# Substitutions in an antibody Fv modelled against a DUF4279 protein

The target is a DUF4279 domain-containing protein from *Streptomyces*.

Target sequence: MSTSLVVSGQEVDSASLLAELRLAGSDDFSSAKGVDVCSGPGWATLSVDERHSASADEQAAELVALLTPRRPALDALRKAGRSVKVDVAGVAESGSKLALSPGVLAGLAELGLPVTFTTVRASGEDEEDPLAWLG

Starting Fv, numbered sequentially along each chain: VH: QVQLVQSGAEVKKPGASVKVSCKASGYTFTDNFMHWVRQAPGQGLEWMGYIMTDSGWAKYAQNFQDRVTMTRDTSISTAYMELSRLRSDDTAVYYCARDEDELIDAFLAYWGQGTTVTVSS VL: DIVMSQSPSSLSASVGDRVTITCKSSQSRYFSHYGTDLLAWYQQKPGKSPKLLIYWADIRASGVPDRFSGSGSGTDFTLTISSLQPEDFATYYCQQSGDEPTFGQGTKLEIK

Predicted structure:
């Protein structure tokens, strides 16, 4: 289970994300252990996973706390044509529940961050191949 | 069925330019990035760059940044790669390959058939 | 740039052999958001386009025989062919999917 800020668009990578969010060298980011940064073609992520916060609600709360003082930087990303959202990724099992508290939902709304939910498969299993829609 | 069909083989002299086309079908062209990868005879695969087909913005590999241009025409679902100031070591097969959108794009599942470009005096 | 190093550069083997090919990345390819590694393996036969075999380090692409398997995490990855068939003699490439995707130099697998 991992909850991430996802930034996508032109000229997006790990270093630019940290710089544009004013996270590089900042005290609160340096102390926010368990926050991970990754990038690929046209996207970068700032992630909190289950090793540090067991629930999606706790993970999202950590992101909201980190991003709230950076609301103007999020606004600048949007003005530059970047898409920003929060994605909750995890293995879907029947009867599983995903809950976000009213406080977390309010924080995400204040930041203008839509939420998406992505189901992923455990490594080594092919039952729901994420590429099955390709063929 | 997703298909990527490339333009035919080209023979060029050093100093010239070549423009290779890649026509896509079987999906919404603007939903995915298009990558270009080349392979010199007897050599490995070399990534050249990608284009975001919706916006037209492209990112180039550092080695090609001053000589390559990637464009597209969304009205005919076609991507283009142009390489200028050709040298003999640009002799290669040039492939287009489709990326996946967002966070599932670890790999290139669909490839064009390749376009052979020969640069000789 | 993330450099991908394959080993060996070539090998000879017989039908029925078990073969391993390794790939090392200069930086971790672990993607914590999905809990996967951004690493793929391709097979290429002469005159043909590359064919995707494995994605996310260890998931077989659709239609790939179960004798092909991928393993590893972080910086060290392995492609294993458990019992070689005549159609498996080809060149194999690893590829990381990052901001600038890069390929290993390839491993040519030849019939003995």

All structures and binding effects here are computed predictions, not measurements.

## Light CDR3, heavy CDR2 and light CDR1

Light Pro101→Leu replaces a CDR3 proline that rests against Pro41, in a loop of the target. Computed binding goes up sharply, and the variant becomes the template, the design on which further substitutions are made. The leucine only grazes target Pro41, so direct contact does not explain the gain. Removing proline's backbone constraint may let the CDR settle more favorably.

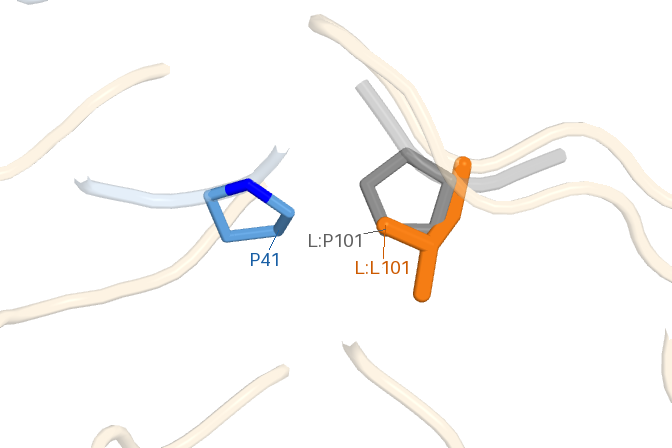
Light Pro101→Leu beside target Pro41, with the old side chain in gray, the new one in orange and the target residue in blue. Throughout, dashed lines are the polar contacts of just the one model drawn; only those that persist from model to model count as bonds in the text.

Heavy Trp57→Tyr shrinks a CDR2 aromatic that lies against target loop residues Gln10 and Glu11. Predicted binding is about the same, and the template keeps tryptophan. Tyrosine reaches the same residues, suggesting that a single ring suffices here. Elsewhere, light Ser32 gains contact with target Asp49, while light Tyr34 loses target Thr118.

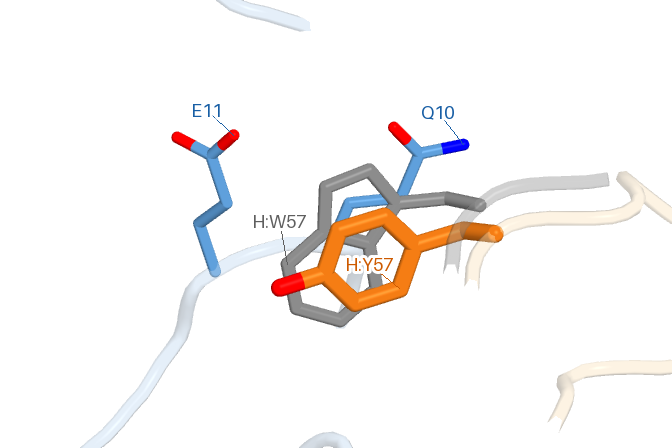
Heavy Trp57→Tyr with target Gln10 and Glu11.

Light Tyr34→Arg puts a flexible cation in place of a CDR1 ring that covers target strand residues Ala89, Thr118 and Val120. The variant is level with the template by the score and is not retained. Arginine merely brushes target Val120, and heavy Ala106 leaves target Pro41. New contacts may compensate: heavy His35 meets target Pro41, light Ser32 meets target Asp49, and light Asp58 hydrogen-bonds to the backbone of target Gly124.

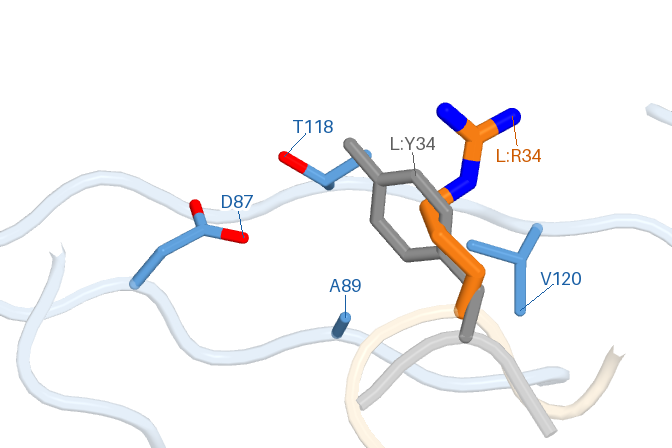
Light Tyr34→Arg with target Asp87, Ala89, Thr118 and Val120.

Heavy Ser55→Gln lengthens a CDR2 side chain in faint contact with target Gln10. The variant is a far poorer predicted binder, and serine stays. The complex cannot be modelled reliably, so the new contacts are unknown. Because serine offers so little direct contact, crowding or a disturbed CDR2 turn is a plausible cause.

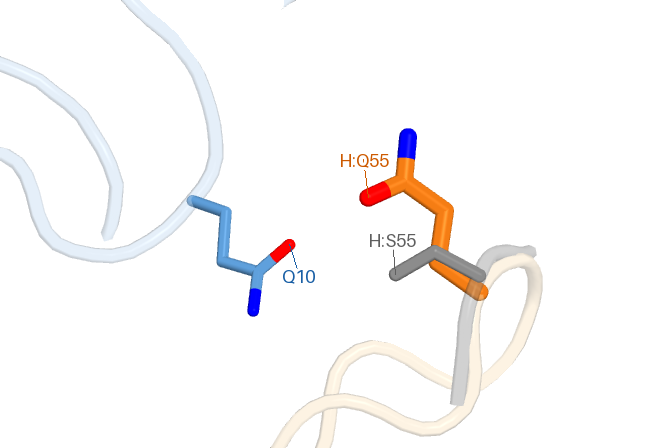
Heavy Ser55→Gln with target Gln10.

Light Phe31→Asp exchanges the CDR1 ring seated on target Cys38, Trp43 and Thr45 for a short carboxylate. Computed binding goes down steeply, and the substitution is dropped. No dependable binding geometry emerges. Aspartate probably fails to cover this largely nonpolar strand patch, and burying its charge would be costly.

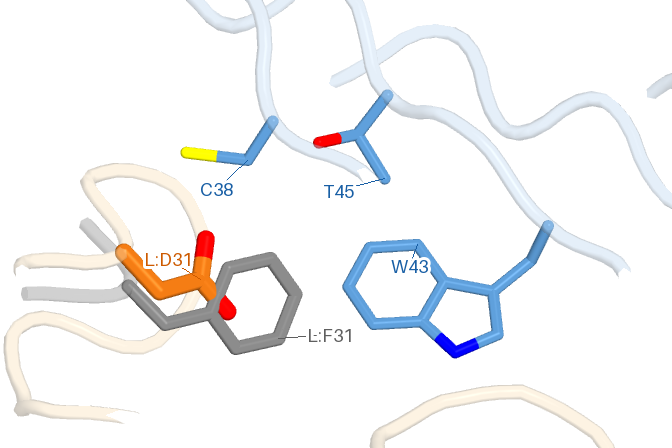
Light Phe31→Asp with target Cys38, Trp43 and Thr45.

## Heavy CDR3 and light CDR1 along the target's strands

Heavy Ile104→Asn introduces a polar amide where a CDR3 isoleucine leans on target Trp43. Computed binding is essentially unchanged, so the template stands. The asparagine hydrogen-bonds to target Trp43 through its own backbone. Such a bond needs no particular side chain, which may explain the tolerance.

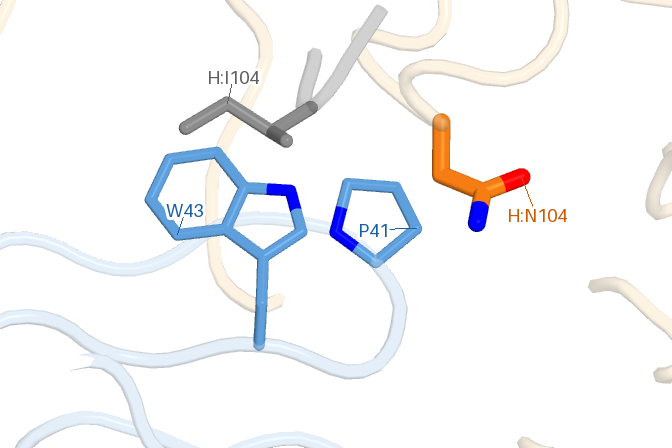
Heavy Ile104→Asn with target Pro41 and Trp43, the old binder superimposed on the new pose.

Light His33→Thr alters a CDR1 residue that hydrogen-bonds to target Ser4 and Asp87 and nestles against both, as well as Ala89. The substitution is predicted to weaken binding greatly and is not kept. The antibody's placement becomes uncertain. Threonine can form hydrogen bonds, but it is probably too short to bridge these strand residues as the imidazole does.

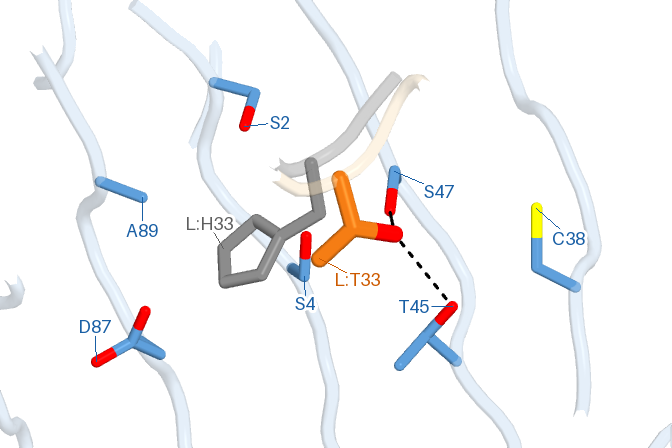
Light His33→Thr amid target residues including Ser4, Asp87 and Ala89.

Light Phe31→Gln places a neutral amide where the phenyl ring meets target Cys38, Trp43 and Thr45. The variant is far inferior by the score, and phenylalanine remains. As with aspartate, no trustworthy complex is obtained. Charge alone therefore seems not to be the problem, and the likely common cause is loss of the broad hydrophobic ring.

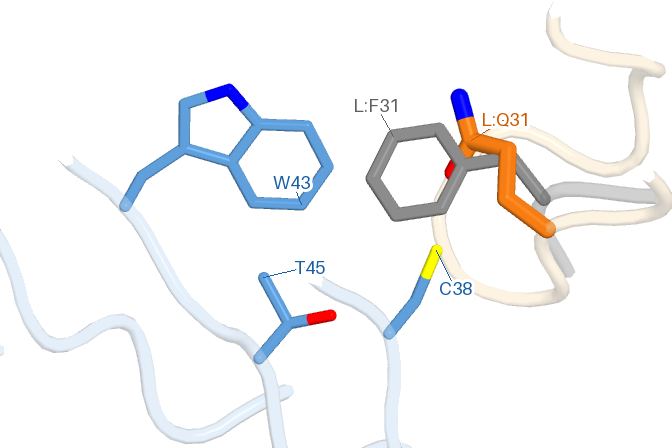
Light Phe31→Gln with target Cys38, Trp43 and Thr45.

Heavy Asp105→Lys reverses the charge of a CDR3 residue that only skims target Trp43 in the template. The modelled interface improves, and the lysine is carried forward. It makes glancing contact with target Pro41, while light Ser32 gains contact with target Asp49. The lysine forms no salt bridge to account for the result. The target is acidic overall, so more favorable long-range electrostatics is a possible reason.

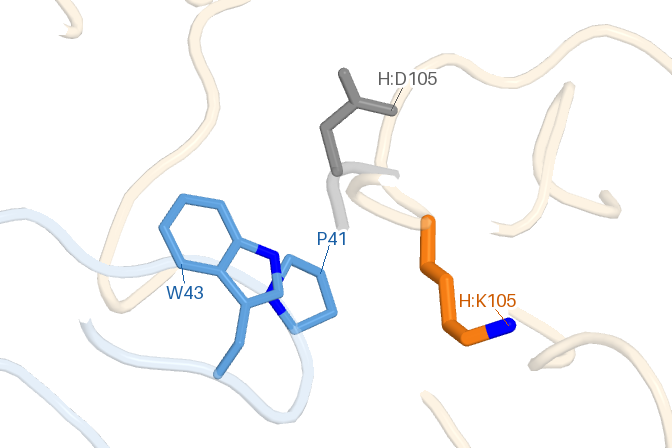
Heavy Asp105→Lys with target Pro41 and Trp43.

## Light CDR2 and CDR1

Light Asp58→Thr removes a charge from a CDR2 position that has no persistent target contact in the template. Predicted binding holds about steady, and aspartate is kept. Threonine likewise finds no lasting partner, which probably explains why the exchange matters little.

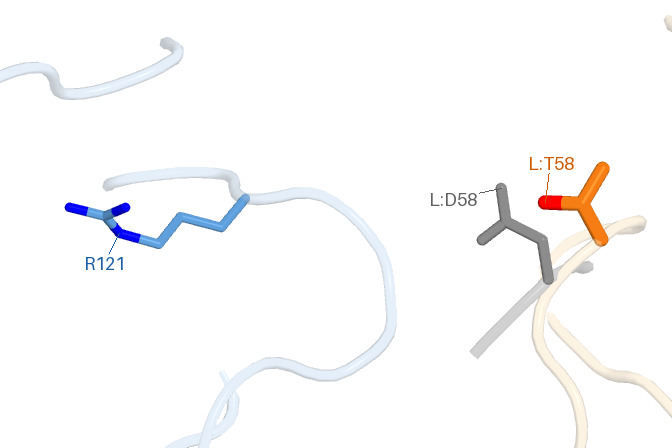
Light Asp58→Thr with target Arg121.

Light Arg60→His shortens a CDR2 side chain that just reaches Asp126, in an acidic loop segment of the target. The variant is comparable by the score, and the template retains arginine. Histidine sits more fully against target Asp126 but is mostly uncharged at neutral pH, so closer contact may be offset by lost charge attraction.

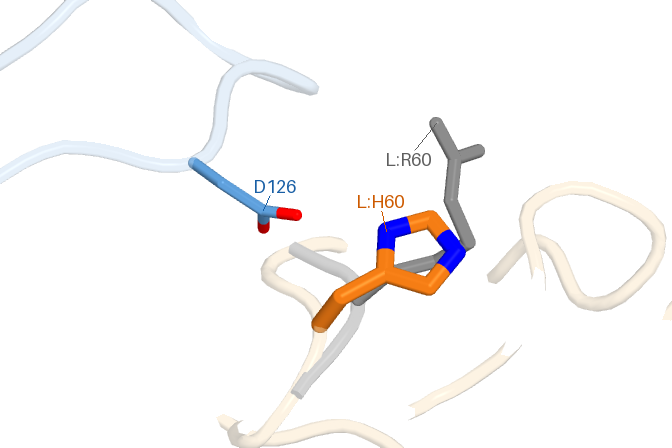
Light Arg60→His with target Asp126.

Light Tyr34→Lys replaces the ring over target Ala89, Thr118 and Val120 with a slender, charged chain. Computed binding hardly moves, and the variant is set aside. The antibody shifts on the target, leaving lysine in marginal contact with target Ser2. The backbones of light Ser32 and His33 now hydrogen-bond to that serine. The backbone bond to target Trp43 passes from heavy Ile104 to heavy Lys105, and heavy Ala106 loses target Pro41. As with arginine, rearranged contacts appear to balance the missing ring.

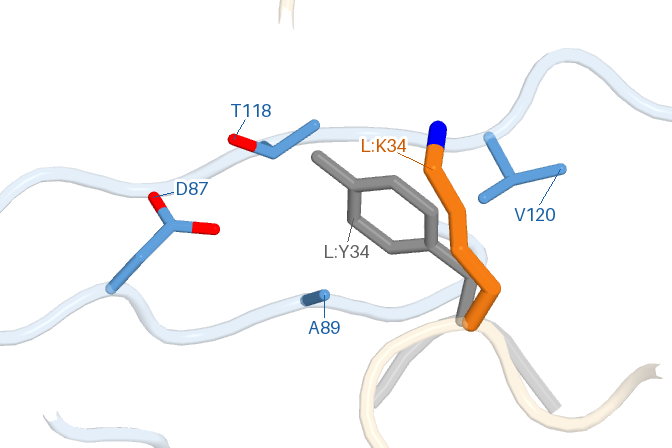
Light Tyr34→Lys with target Asp87, Ala89, Thr118 and Val120.

Light Tyr34→Leu offers the same target patch of Ala89, Thr118 and Val120 a smaller, aliphatic side chain. The result is a roughly equivalent predicted binder, and tyrosine stays. Leucine touches each of these residues only lightly. Taken with arginine and lysine, this suggests that close coverage of the patch contributes less than its appearance implies.

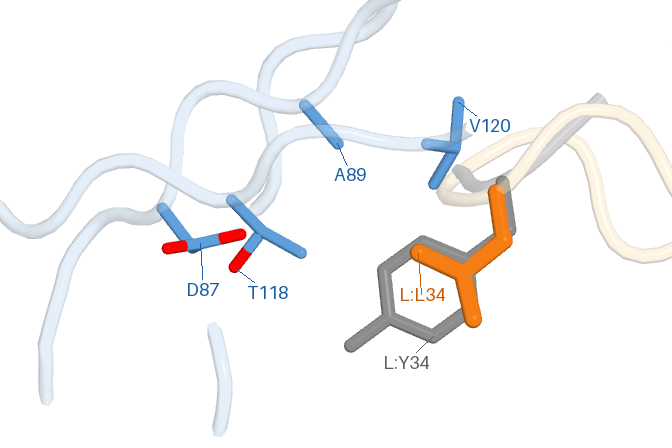
Light Tyr34→Leu with target Asp87, Ala89, Thr118 and Val120.

Light Thr36→Lys extends a CDR1 residue that makes no sustained contact with the target. The substitution is predicted to strengthen binding and enters the template. Lysine lies along target Arg121 and hydrogen-bonds to its backbone. Light Asp58 also gains contact with target Ser123, whereas light Leu38 leaves target Trp43 and light Asp99 loses a hydrogen bond to target Ser14. The benefit probably comes from reach, since a long side chain can engage the loop backbone even at a residue of like charge.

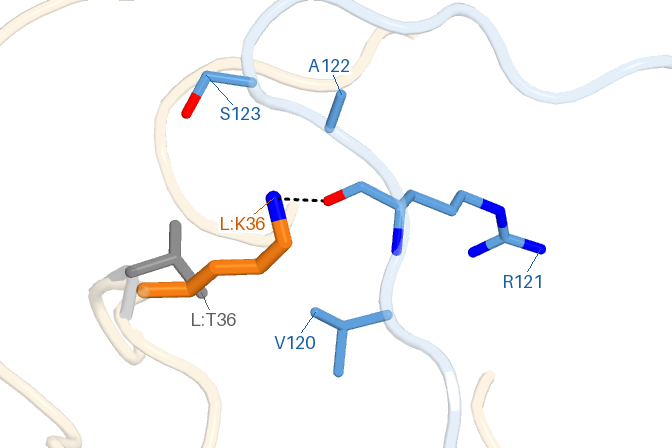
Light Thr36→Lys with target Val120, Arg121, Ala122 and Ser123.

Light Ile59→Lys adds a positive charge at a CDR2 position that abuts target Arg121. Computed binding stays much as it was, and isoleucine is retained. The lysine only brushes target Glu128. Light Lys36 no longer rests on target Arg121, nor light Asp58 on target Ser123, but light Asp99 gains hydrogen bonds to target Ser14 and, through its own backbone, Ser39. These gains and losses may cancel.

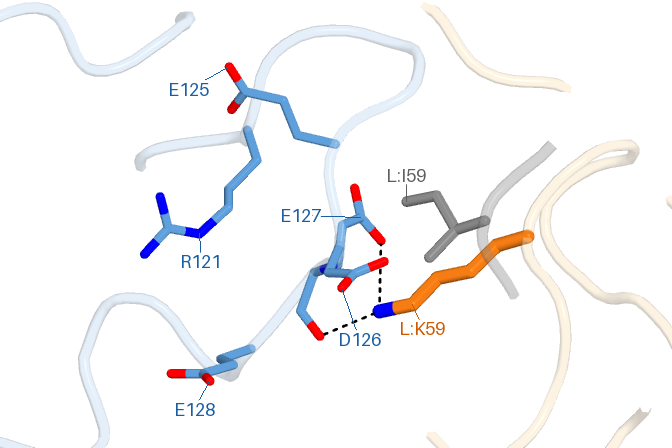
Light Ile59→Lys with target Arg121 and Glu125 through Glu128.

Light Ser32→His enlarges a CDR1 residue that sits against target Asp49. The variant is superior by the score and becomes the template. Histidine contacts target Asp36, Asp49 and Arg51 and hydrogen-bonds to Asp49. Elsewhere, the backbone of light Ser62 gains a hydrogen bond to target Glu127, and light Asp99 loses one to the backbone of target Ser14. The imidazole probably suits this charged patch because it fills more space than serine while remaining polar.

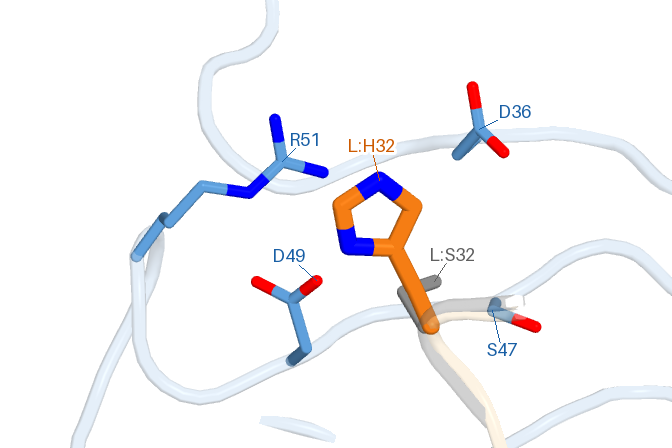
Light Ser32→His with target Asp36, Ser47, Asp49 and Arg51.

## The interface as a whole

The best design in the series carries light Pro101→Leu + heavy Asp105→Lys + light Thr36→Lys + light Ser32→His. It is a far better predicted binder than the starting Fv, and its interface is modelled with confidence.

Final sequence: VH: QVQLVQSGAEVKKPGASVKVSCKASGYTFTDNFMHWVRQAPGQGLEWMGYIMTDSGWAKYAQNFQDRVTMTRDTSISTAYMELSRLRSDDTAVYYCARDEDELIKAFLAYWGQGTTVTVSS VL: DIVMSQSPSSLSASVGDRVTITCKSSQSRYFHHYGKDLLAWYQQKPGKSPKLLIYWADIRASGVPDRFSGSGSGTDFTLTISSLQPEDFATYYCQQSGDELTFGQGTKLEIK

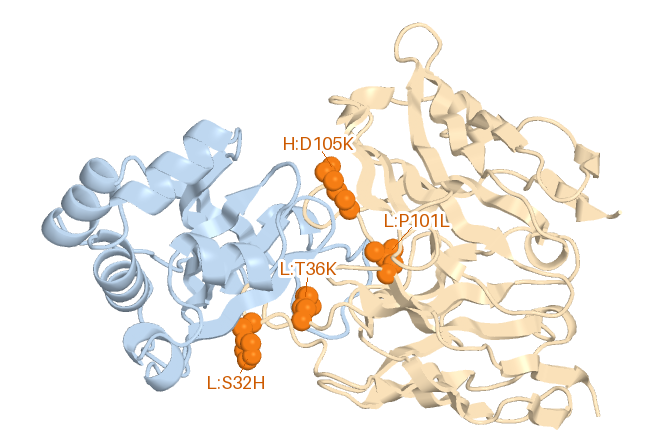
The whole final complex, with the target in pale blue, the binder in pale orange and the side chains that differ from the start as orange spheres.

The predictions favor a binder anchored on the target's strands by light CDR1. Light position 31 calls for a large hydrophobic side chain, here phenylalanine, over target Cys38, Trp43 and Thr45. Histidine is preferred at light 33, bridging target Ser4 and Asp87, and at light 32, beside target Asp49. Lysine at light 36 extends the interface to the backbone of target Arg121. Leucine is favored over proline at light 101 and lysine over aspartate at heavy 105, although their direct contacts explain neither preference.

Around this core, heavy Phe33 and Tyr50 cover the target's Pro41–Gly42 loop, but no variant tests them. Light CDR2 meets the acidic segment around target Asp126, where light Arg60 forms a salt bridge in the final model. The substitutions tried at light 34, 58, 59 and 60 and at heavy 57 and 104 leave computed binding about the same, so neither extensive contact nor added positive charge guarantees an effect. The predictions argue most strongly against aspartate or glutamine at light 31, shortening light His33 to threonine, and enlarging heavy Ser55 to glutamine.